# Side-chain swaps in a nanobody against an ester cyclase

The site on this ester cyclase, from a bacterium of the Terrabacteria group, mixes oily and polar chemistry. Phenylalanines and methionines lie among glutamines and aspartates, so a binder must cover nonpolar surface without stranding groups that need hydrogen bonds. All structures and outcomes here are computed predictions, and none comes from an assay.

Target sequence: MATLDHNKQTVIDFITQAFNDKQPADAVAKYVGPQYIQHDPQSPDGSAAFIQMANGFASQFPQLSIEIKRVIAEGDLVAAHILIHMTPEDRGMAGVEIYRLQDGKIVEHWNVLQPVPETAANANTMF

Starting nanobody: EVQLVESGGGLVQAGGSLRLSCVASGIPWEVLTVAWYRQPPGNERDWVATIYADLEIYADSVKGRFTVSRDNAKNTLYLQMNSLEPEDTATYYCWDILWDIWGQGTLVTVSS

Co-folded model of the target and the binder:
Amino acid sequence: MATLDHNKQTVIDFITQAFNDKQPADAVAKYVGPQYIQHDPQSPDGSAAFIQMANGFASQFPQLSIEIKRVIAEGDLVAAHILIHMTPEDRGMAGVEIYRLQDGKIVEHWNVLQPVPETAANANTMF
Amino acid sequence: EVQLVESGGGLVQAGGSLRLSCVASGIPWEVLTVAWYRQPPGNERDWVATIYADLEIYADSVKGRFTVSRDNAKNTLYLQMNSLEPEDTATYYCWDILWDIWGQGTLVTVSS
């Protein structure tokens, strides 16, 4: 029942509400602390920019979904290995979302993203 | 202030090609997530393509015929349109998803 389990659940709930439920402002209000330090070079800093970007993606891709494949946590960091579908039919995008939590709230975010390629050297998938 | 300006539209015969440009100013291009939309005459605006990070995403109706690309040195997004069909006739817009800013549009007419 450690802080790690709570932090993992917080990240799972945040991703689910912000992207799958299409409620990024509510997700920020519940799960994000006084700051949201953004390291994704495609987004401005801060939670207001996150809300605007997430709402924009939901508008453009109303069937966008994120599947969380696994979550690991150590210290104040949580990493989520995810599959993002912009449409139900696309091959999707693999990602690792890393969050730092403080006092049980998200305060910092990093990611790496890679499109799922059409062909691969093995049959194991990226997941 | 962020501005998006489209160009490159015109009249083309079916089977032909056009390349549209979307030039951004007022904010570094690298921080824009830009999509192409089109509005056929008398119809609603339809999504065409998006480029986000290195991911290129296309509507089914244009997949294999249209290609998006960007030139960060020129703050320009391109839409290369090949194998054009009369159904591609529309005003084409670029749009920044993050800032909710639209360009003025460029008209593409594909004659049969």

Numbering is sequential along each chain, with no antibody scheme applied. Every swap is made in the binder, on the running best.

## Round 1: leucine in place of Tyr52

Tyr52, in CDR2, hydrogen-bonds to target Asp40 and rests against Gln42, Phe57, Met93 and Leu113. Leucine brings a predicted loss and is dropped. The complex cannot be modelled reliably, but leucine may be too small to span this patch.

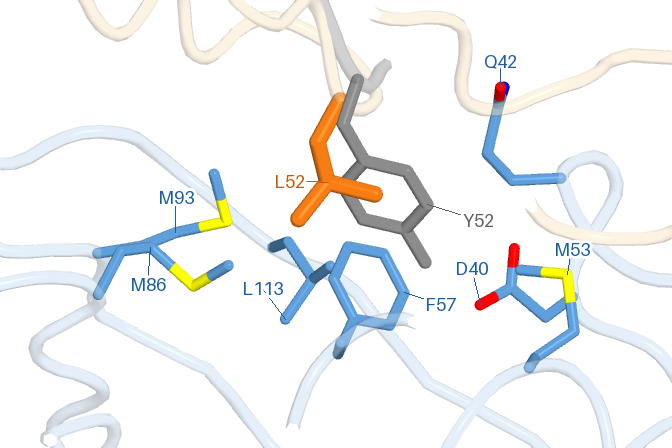
Leucine in place of Tyr52 near target Asp40, Phe57 and Met93, with the old side chain gray, the new one orange and target residues blue. In every panel, a dashed line is a polar contact in that particular model; the text follows the consensus of the predictions, so the two can differ.

## Round 2: valine in place of Trp29

Trp29, in CDR1, has no lasting contact with the target. The valine variant is predicted to bind more tightly and becomes the running best. Valine makes no stable contact either, and although binder Ile97 now reaches target Met53, the cause is unclear.

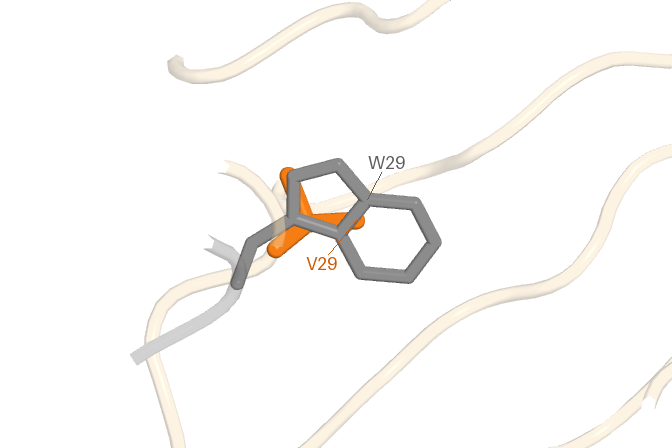
Valine in place of Trp29, with no target residue close enough to draw.

## Round 3: alanine in place of Thr33

Thr33, in CDR1, lies against target Phe57. Alanine is inferior by the score, so threonine stays. Alanine only grazes that ring, and binder residues 52, 97 and 98 lose contact with target Leu113, Met53 and Gln52, respectively. In this setting, threonine may help seat the neighboring loops.

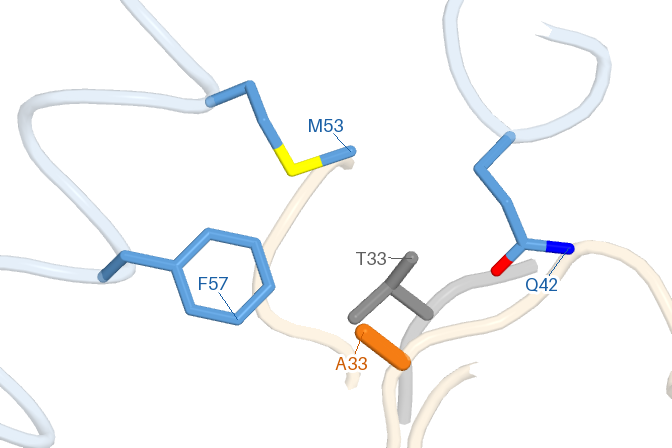
Alanine in place of Thr33, beside target Gln42, Met53 and Phe57.

## Round 4: tryptophan in place of Tyr52, phenylalanine in place of Leu98

Tyr52 bonds to target Asp40 and touches Gln42, Phe57 and Leu113. Leu98, in CDR3, meets target Pro44 and Met53, and its backbone bonds to Gln52. The pair gives a predicted gain and is kept.

Trp52 gives up the Asp40 bond but covers target Phe57, Met86, Met93 and Leu113. Phe98 lies along target Gln42, Ser43, Pro44 and Met53, while binder Ile97 takes over the backbone bond. Broader nonpolar coverage probably helps, though neither swap is tested alone.

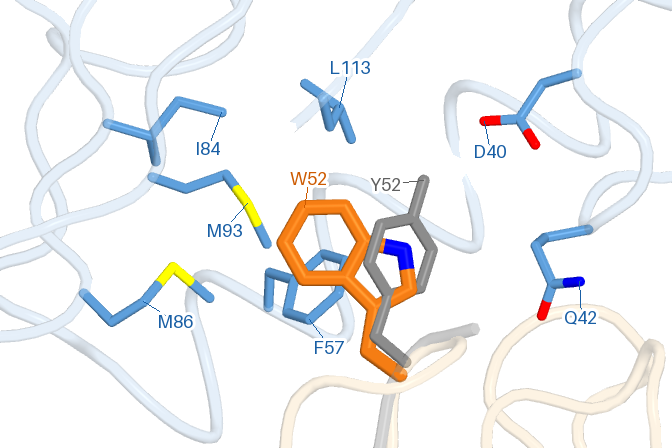
Tryptophan in place of Tyr52, among target Phe57, Met86, Met93 and Leu113.

## Round 5: tyrosine in place of Phe98

Phe98 touches target Gln42, Ser43, Pro44 and Met53. Tyrosine leaves the prediction about level and is not adopted. Its ring meets the same residues, and the hydroxyl seems to add nothing.

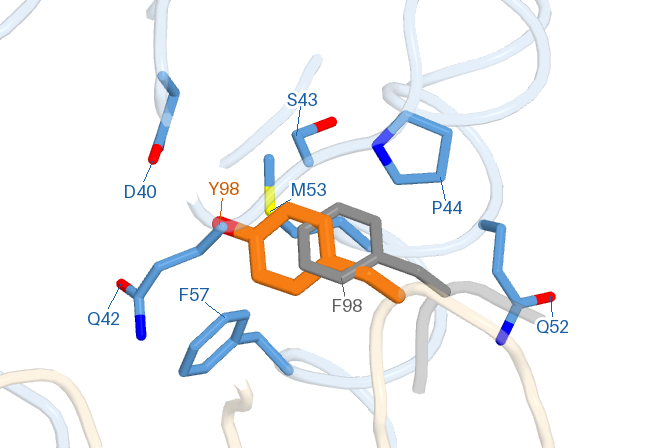
Tyrosine in place of Phe98, beside target Gln42, Ser43, Pro44 and Met53.

## Round 6: alanine in place of Val31, serine in place of Ile97, phenylalanine in place of Trp99

Val31, in CDR1, brushes target Pro41 and Gln42. In CDR3, Ile97 bonds to target Gln52 and covers Met53, Gly56 and Phe57, while Trp99 touches Pro44. A large predicted loss rules out the set. Ala31 stays marginal, Ser97 scarcely reaches the target and Phe99 has no stable contact. Lost CDR3 packing is a likely cause.

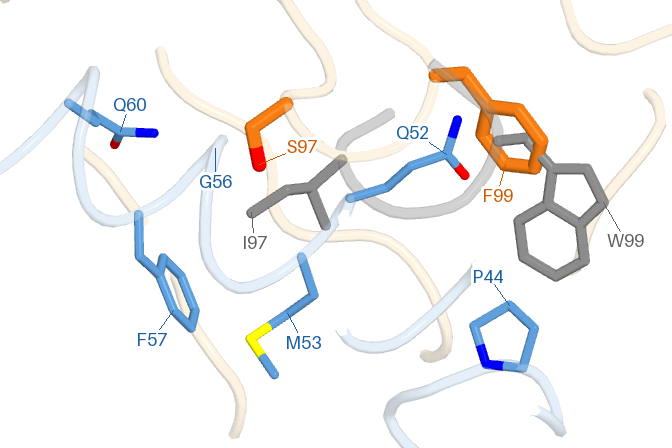
Serine in place of Ile97 and phenylalanine in place of Trp99, near target Pro44, Met53, Gly56 and Phe57.

## Round 7: leucine in place of Val34

Val34, in CDR1, has no regular target partner. The score is essentially unchanged, and valine stays. Leucine finds no partner either, which may explain the indifference.

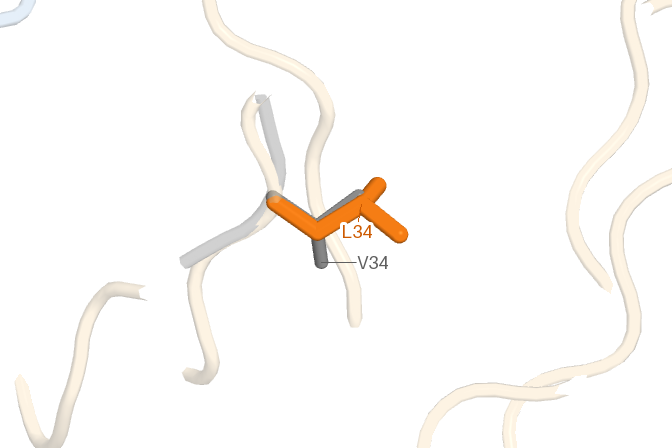
Leucine in place of Val34, with no target residue within drawing range.

## Round 8: phenylalanine in place of both Leu55 and Ile97

Leu55, in CDR2, touches target Met93 and Pro115, and Ile97 sits on the helix bearing target Gln52, Met53, Gly56 and Phe57. The variant is predicted to bind more weakly and is discarded. Phe55 keeps leucine's partners. Phe97 loses Met53, and the Gln52 backbone bond shifts to binder Phe98. A ring may fit this helix poorly, but either swap could be responsible.

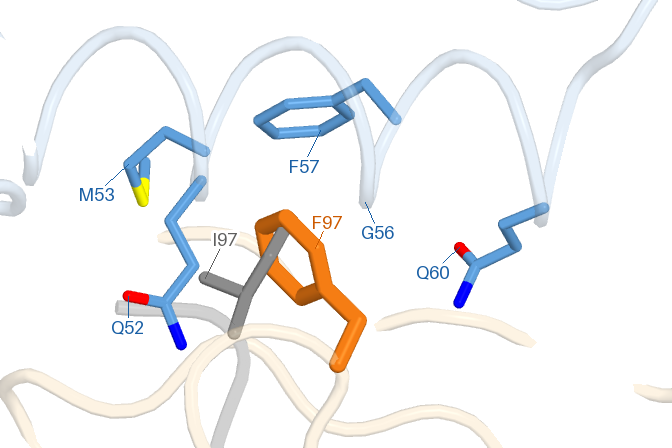
Phenylalanine in place of Ile97, near target Gln52, Met53, Gly56 and Phe57.

## Round 9: tyrosine in place of Ala53

Ala53, in CDR2, only just reaches target Gln42. Tyrosine is superior by the score and joins the running best. Its ring lies against target Gln42 and Leu113, probably filling space that alanine leaves empty, although binder Phe98 loses target Pro44.

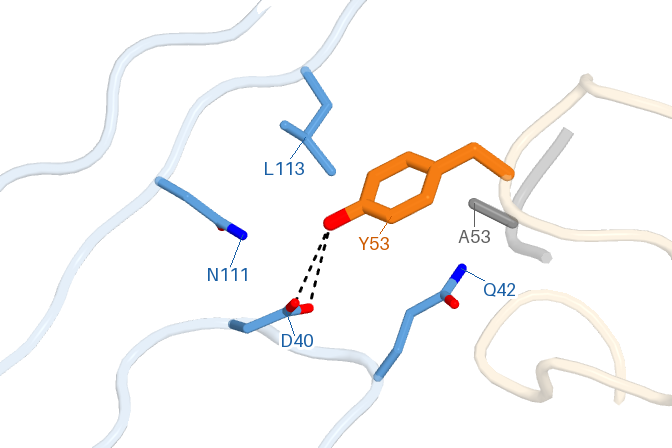
Tyrosine in place of Ala53, beside target Asp40, Gln42 and Leu113.

## Round 10: leucine in place of Val31

Val31 skims target Pro41 and Gln42. Leucine makes little predicted difference and is not retained. It packs against Pro41 and forms a backbone bond to Gln42, but binder Ile97 loses target Met53, perhaps offsetting those additions.

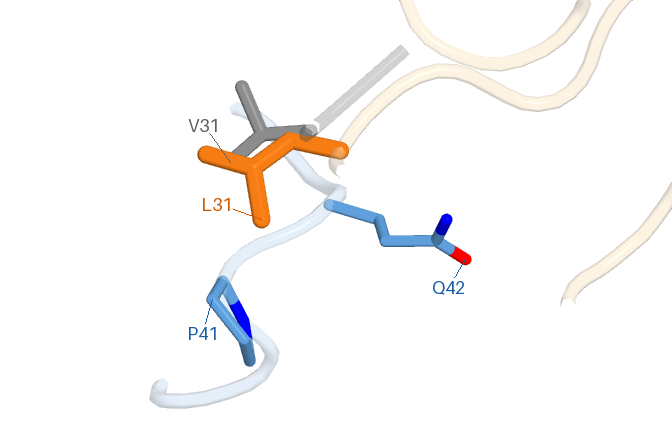
Leucine in place of Val31, beside target Pro41 and Gln42.

## Round 11: histidine in place of Ile97

Ile97 covers target Met53, Gly56 and Phe57, with its backbone bonded to Gln52. Histidine is predicted to bind much more weakly and is rejected. It keeps the backbone bond and adds a bond to target Gln60, but loses Met53. Binder Tyr37 also bonds to Gln60, while Trp47 ceases to. Extra polar contact apparently cannot replace a branched hydrocarbon against this helix.

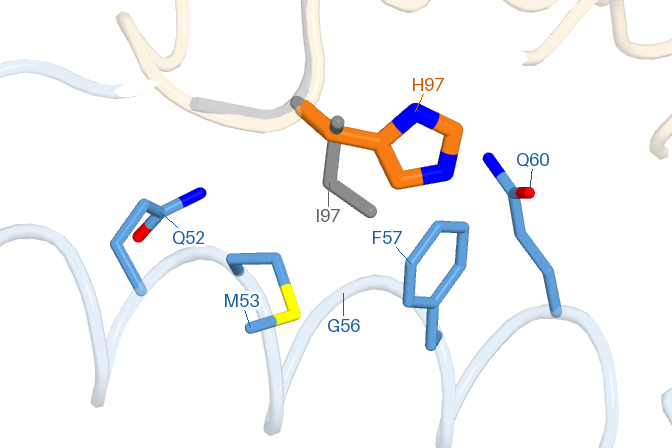
Histidine in place of Ile97, near target Gly56, Phe57 and Gln60.

## Round 12: threonine in place of Ala35, isoleucine in place of Trp52, arginine in place of Tyr53

Ala35, in CDR1, grazes target Gln60. Trp52 covers target Phe57, Met86, Met93 and Leu113, and Tyr53 meets Gln42 and Leu113. The trio is far inferior by the score and is dropped.

Thr35 bonds to Gln60, and Arg53 forms a salt bridge with target Asp40 and a bond to Gln42. Ile52, however, retains only Phe57 and Met86. Losing the large ring may outweigh the polar additions, though the effects cannot be separated.

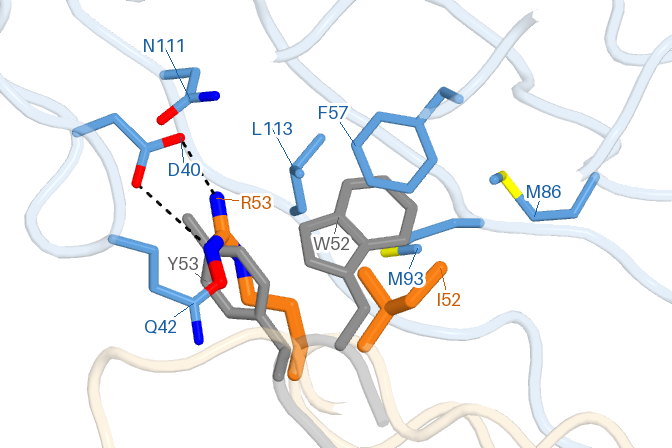
Arginine in place of Tyr53 and isoleucine in place of Trp52, near target Asp40, Gln42, Phe57 and Met86.

## Round 13: phenylalanine in place of Ile57

Ile57, in CDR2, rests on target Phe61 and Met86. Phenylalanine yields a predicted gain and is carried forward. It keeps both partners, and a flat ring plausibly fits better against an aromatic and a methionine. Elsewhere, binder Phe98 reaches target Phe57, and binder Trp99 bonds to the backbone of target Gln42.

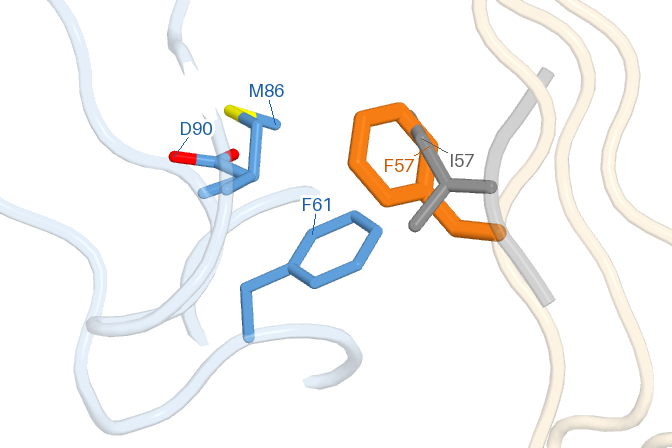
Phenylalanine in place of Ile57, beside target Phe61, Met86 and Asp90.

## Round 14: threonine in place of both Ile97 and Phe98, leucine in place of Asp100

In CDR3, Ile97 covers target Met53, Gly56 and Phe57, Phe98 spans Gln42, Ser43, Met53 and Phe57, and Asp100 touches Gln52. The result is a large predicted loss, and none is kept. Leu100 still meets Gln52. The threonines bond to target Gln60 and the Gln42 backbone, but neither covers Met53 or Phe57, which probably contributes to the loss.

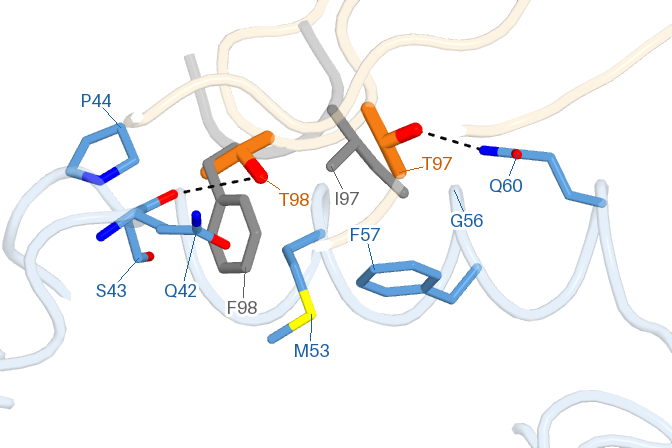
Threonine in place of both Ile97 and Phe98, near target Gln42, Met53, Phe57 and Gln60.

## Round 15: alanine in place of Thr33, methionine in place of Leu55, arginine in place of Trp99

Thr33 bonds to target Gln42 and touches Phe57. Leu55 meets target Met93 and Pro115, while Trp99 lies on Pro44 and bonds to the Gln42 backbone. The combination is predicted to bind more tightly and becomes the running best.

Flexible Met55 adds target Gly92, Arg99 preserves tryptophan's contacts, and Ala33 makes only glancing ones. No single swap can be credited. Alanine alone was unfavorable in round 3, so either its companions compensate or the changed surroundings now tolerate it.

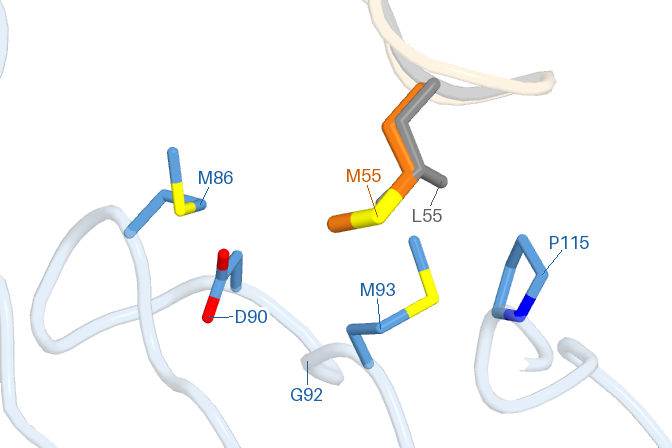
Methionine in place of Leu55, beside target Gly92, Met93 and Pro115.

## Round 16: asparagine in place of Asp54

Asp54, in CDR2, makes no sustained target contact. Predicted binding holds roughly steady, and aspartate remains. Asparagine reaches target Pro115, but neither that contact nor the lost charge appears to matter much.

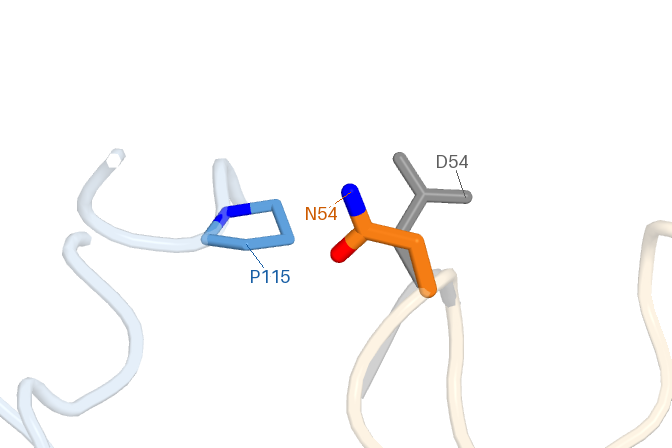
Asparagine in place of Asp54, beside target Pro115.

## Round 17: leucine in place of Trp52, tryptophan in place of Phe98

Trp52 bonds to target Gln42 and covers Phe57, Met86, Met93 and Leu113. Phe98 touches target Gln42, Ser43, Met53 and Phe57. The pair is predicted to bind far more weakly and is discarded. Trp98 adds Pro44 and Ala49 but loses Phe57, while Leu52 holds only Phe57. Round 1 points to leucine as a likely cause, leaving tryptophan's own effect uncertain.

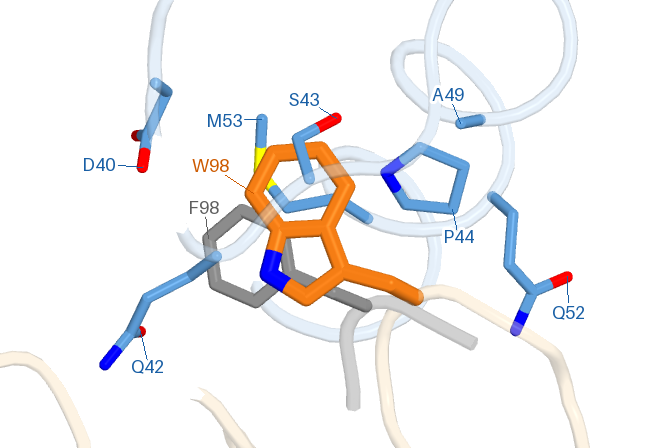
Tryptophan in place of Phe98, near target Gln42, Pro44, Ala49 and Met53.

## The final design

The overall best comes from round 15 and carries Val29, Ala33, Trp52, Tyr53, Met55, Phe57, Phe98 and Arg99. It is far superior to the start by the score, and its interface is modelled with confidence.

Final nanobody: EVQLVESGGGLVQAGGSLRLSCVASGIPVEVLAVAWYRQPPGNERDWVATIWYDMEFYADSVKGRFTVSRDNAKNTLYLQMNSLEPEDTATYYCWDIFRDIWGQGTLVTVSS

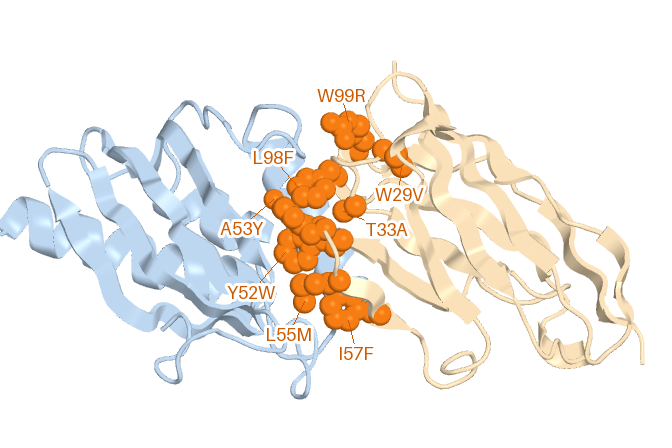
The whole final complex, with the target pale blue, the binder pale orange and side chains that differ from the start as orange spheres.

## What this target wants from a binder

The predictions favor broad aromatic coverage from CDR2. Binder position 52 suits a large ring over target Phe57, Met86, Met93 and Leu113. Position 53 suits tyrosine against target Gln42 and Leu113, and position 57 suits phenylalanine against target Phe61 and Met86. Methionine at 55 supplies nonpolar contact with target Met93 and Pro115.

In CDR3, they favor isoleucine at 97 against target Gly56 and Phe57, with phenylalanine or tyrosine at 98. Position 99 accommodates tryptophan or arginine beside target Pro44. Around this core, binder Trp47 and Thr50 hydrogen-bond to target Gln60.

The predictions argue against smaller aliphatic residues at 52 and polar residues at 97, and offer no support for a ring at 97, although several of these swaps appear only in combination. Above all, they disfavor trading nonpolar coverage for extra hydrogen bonds or a salt bridge.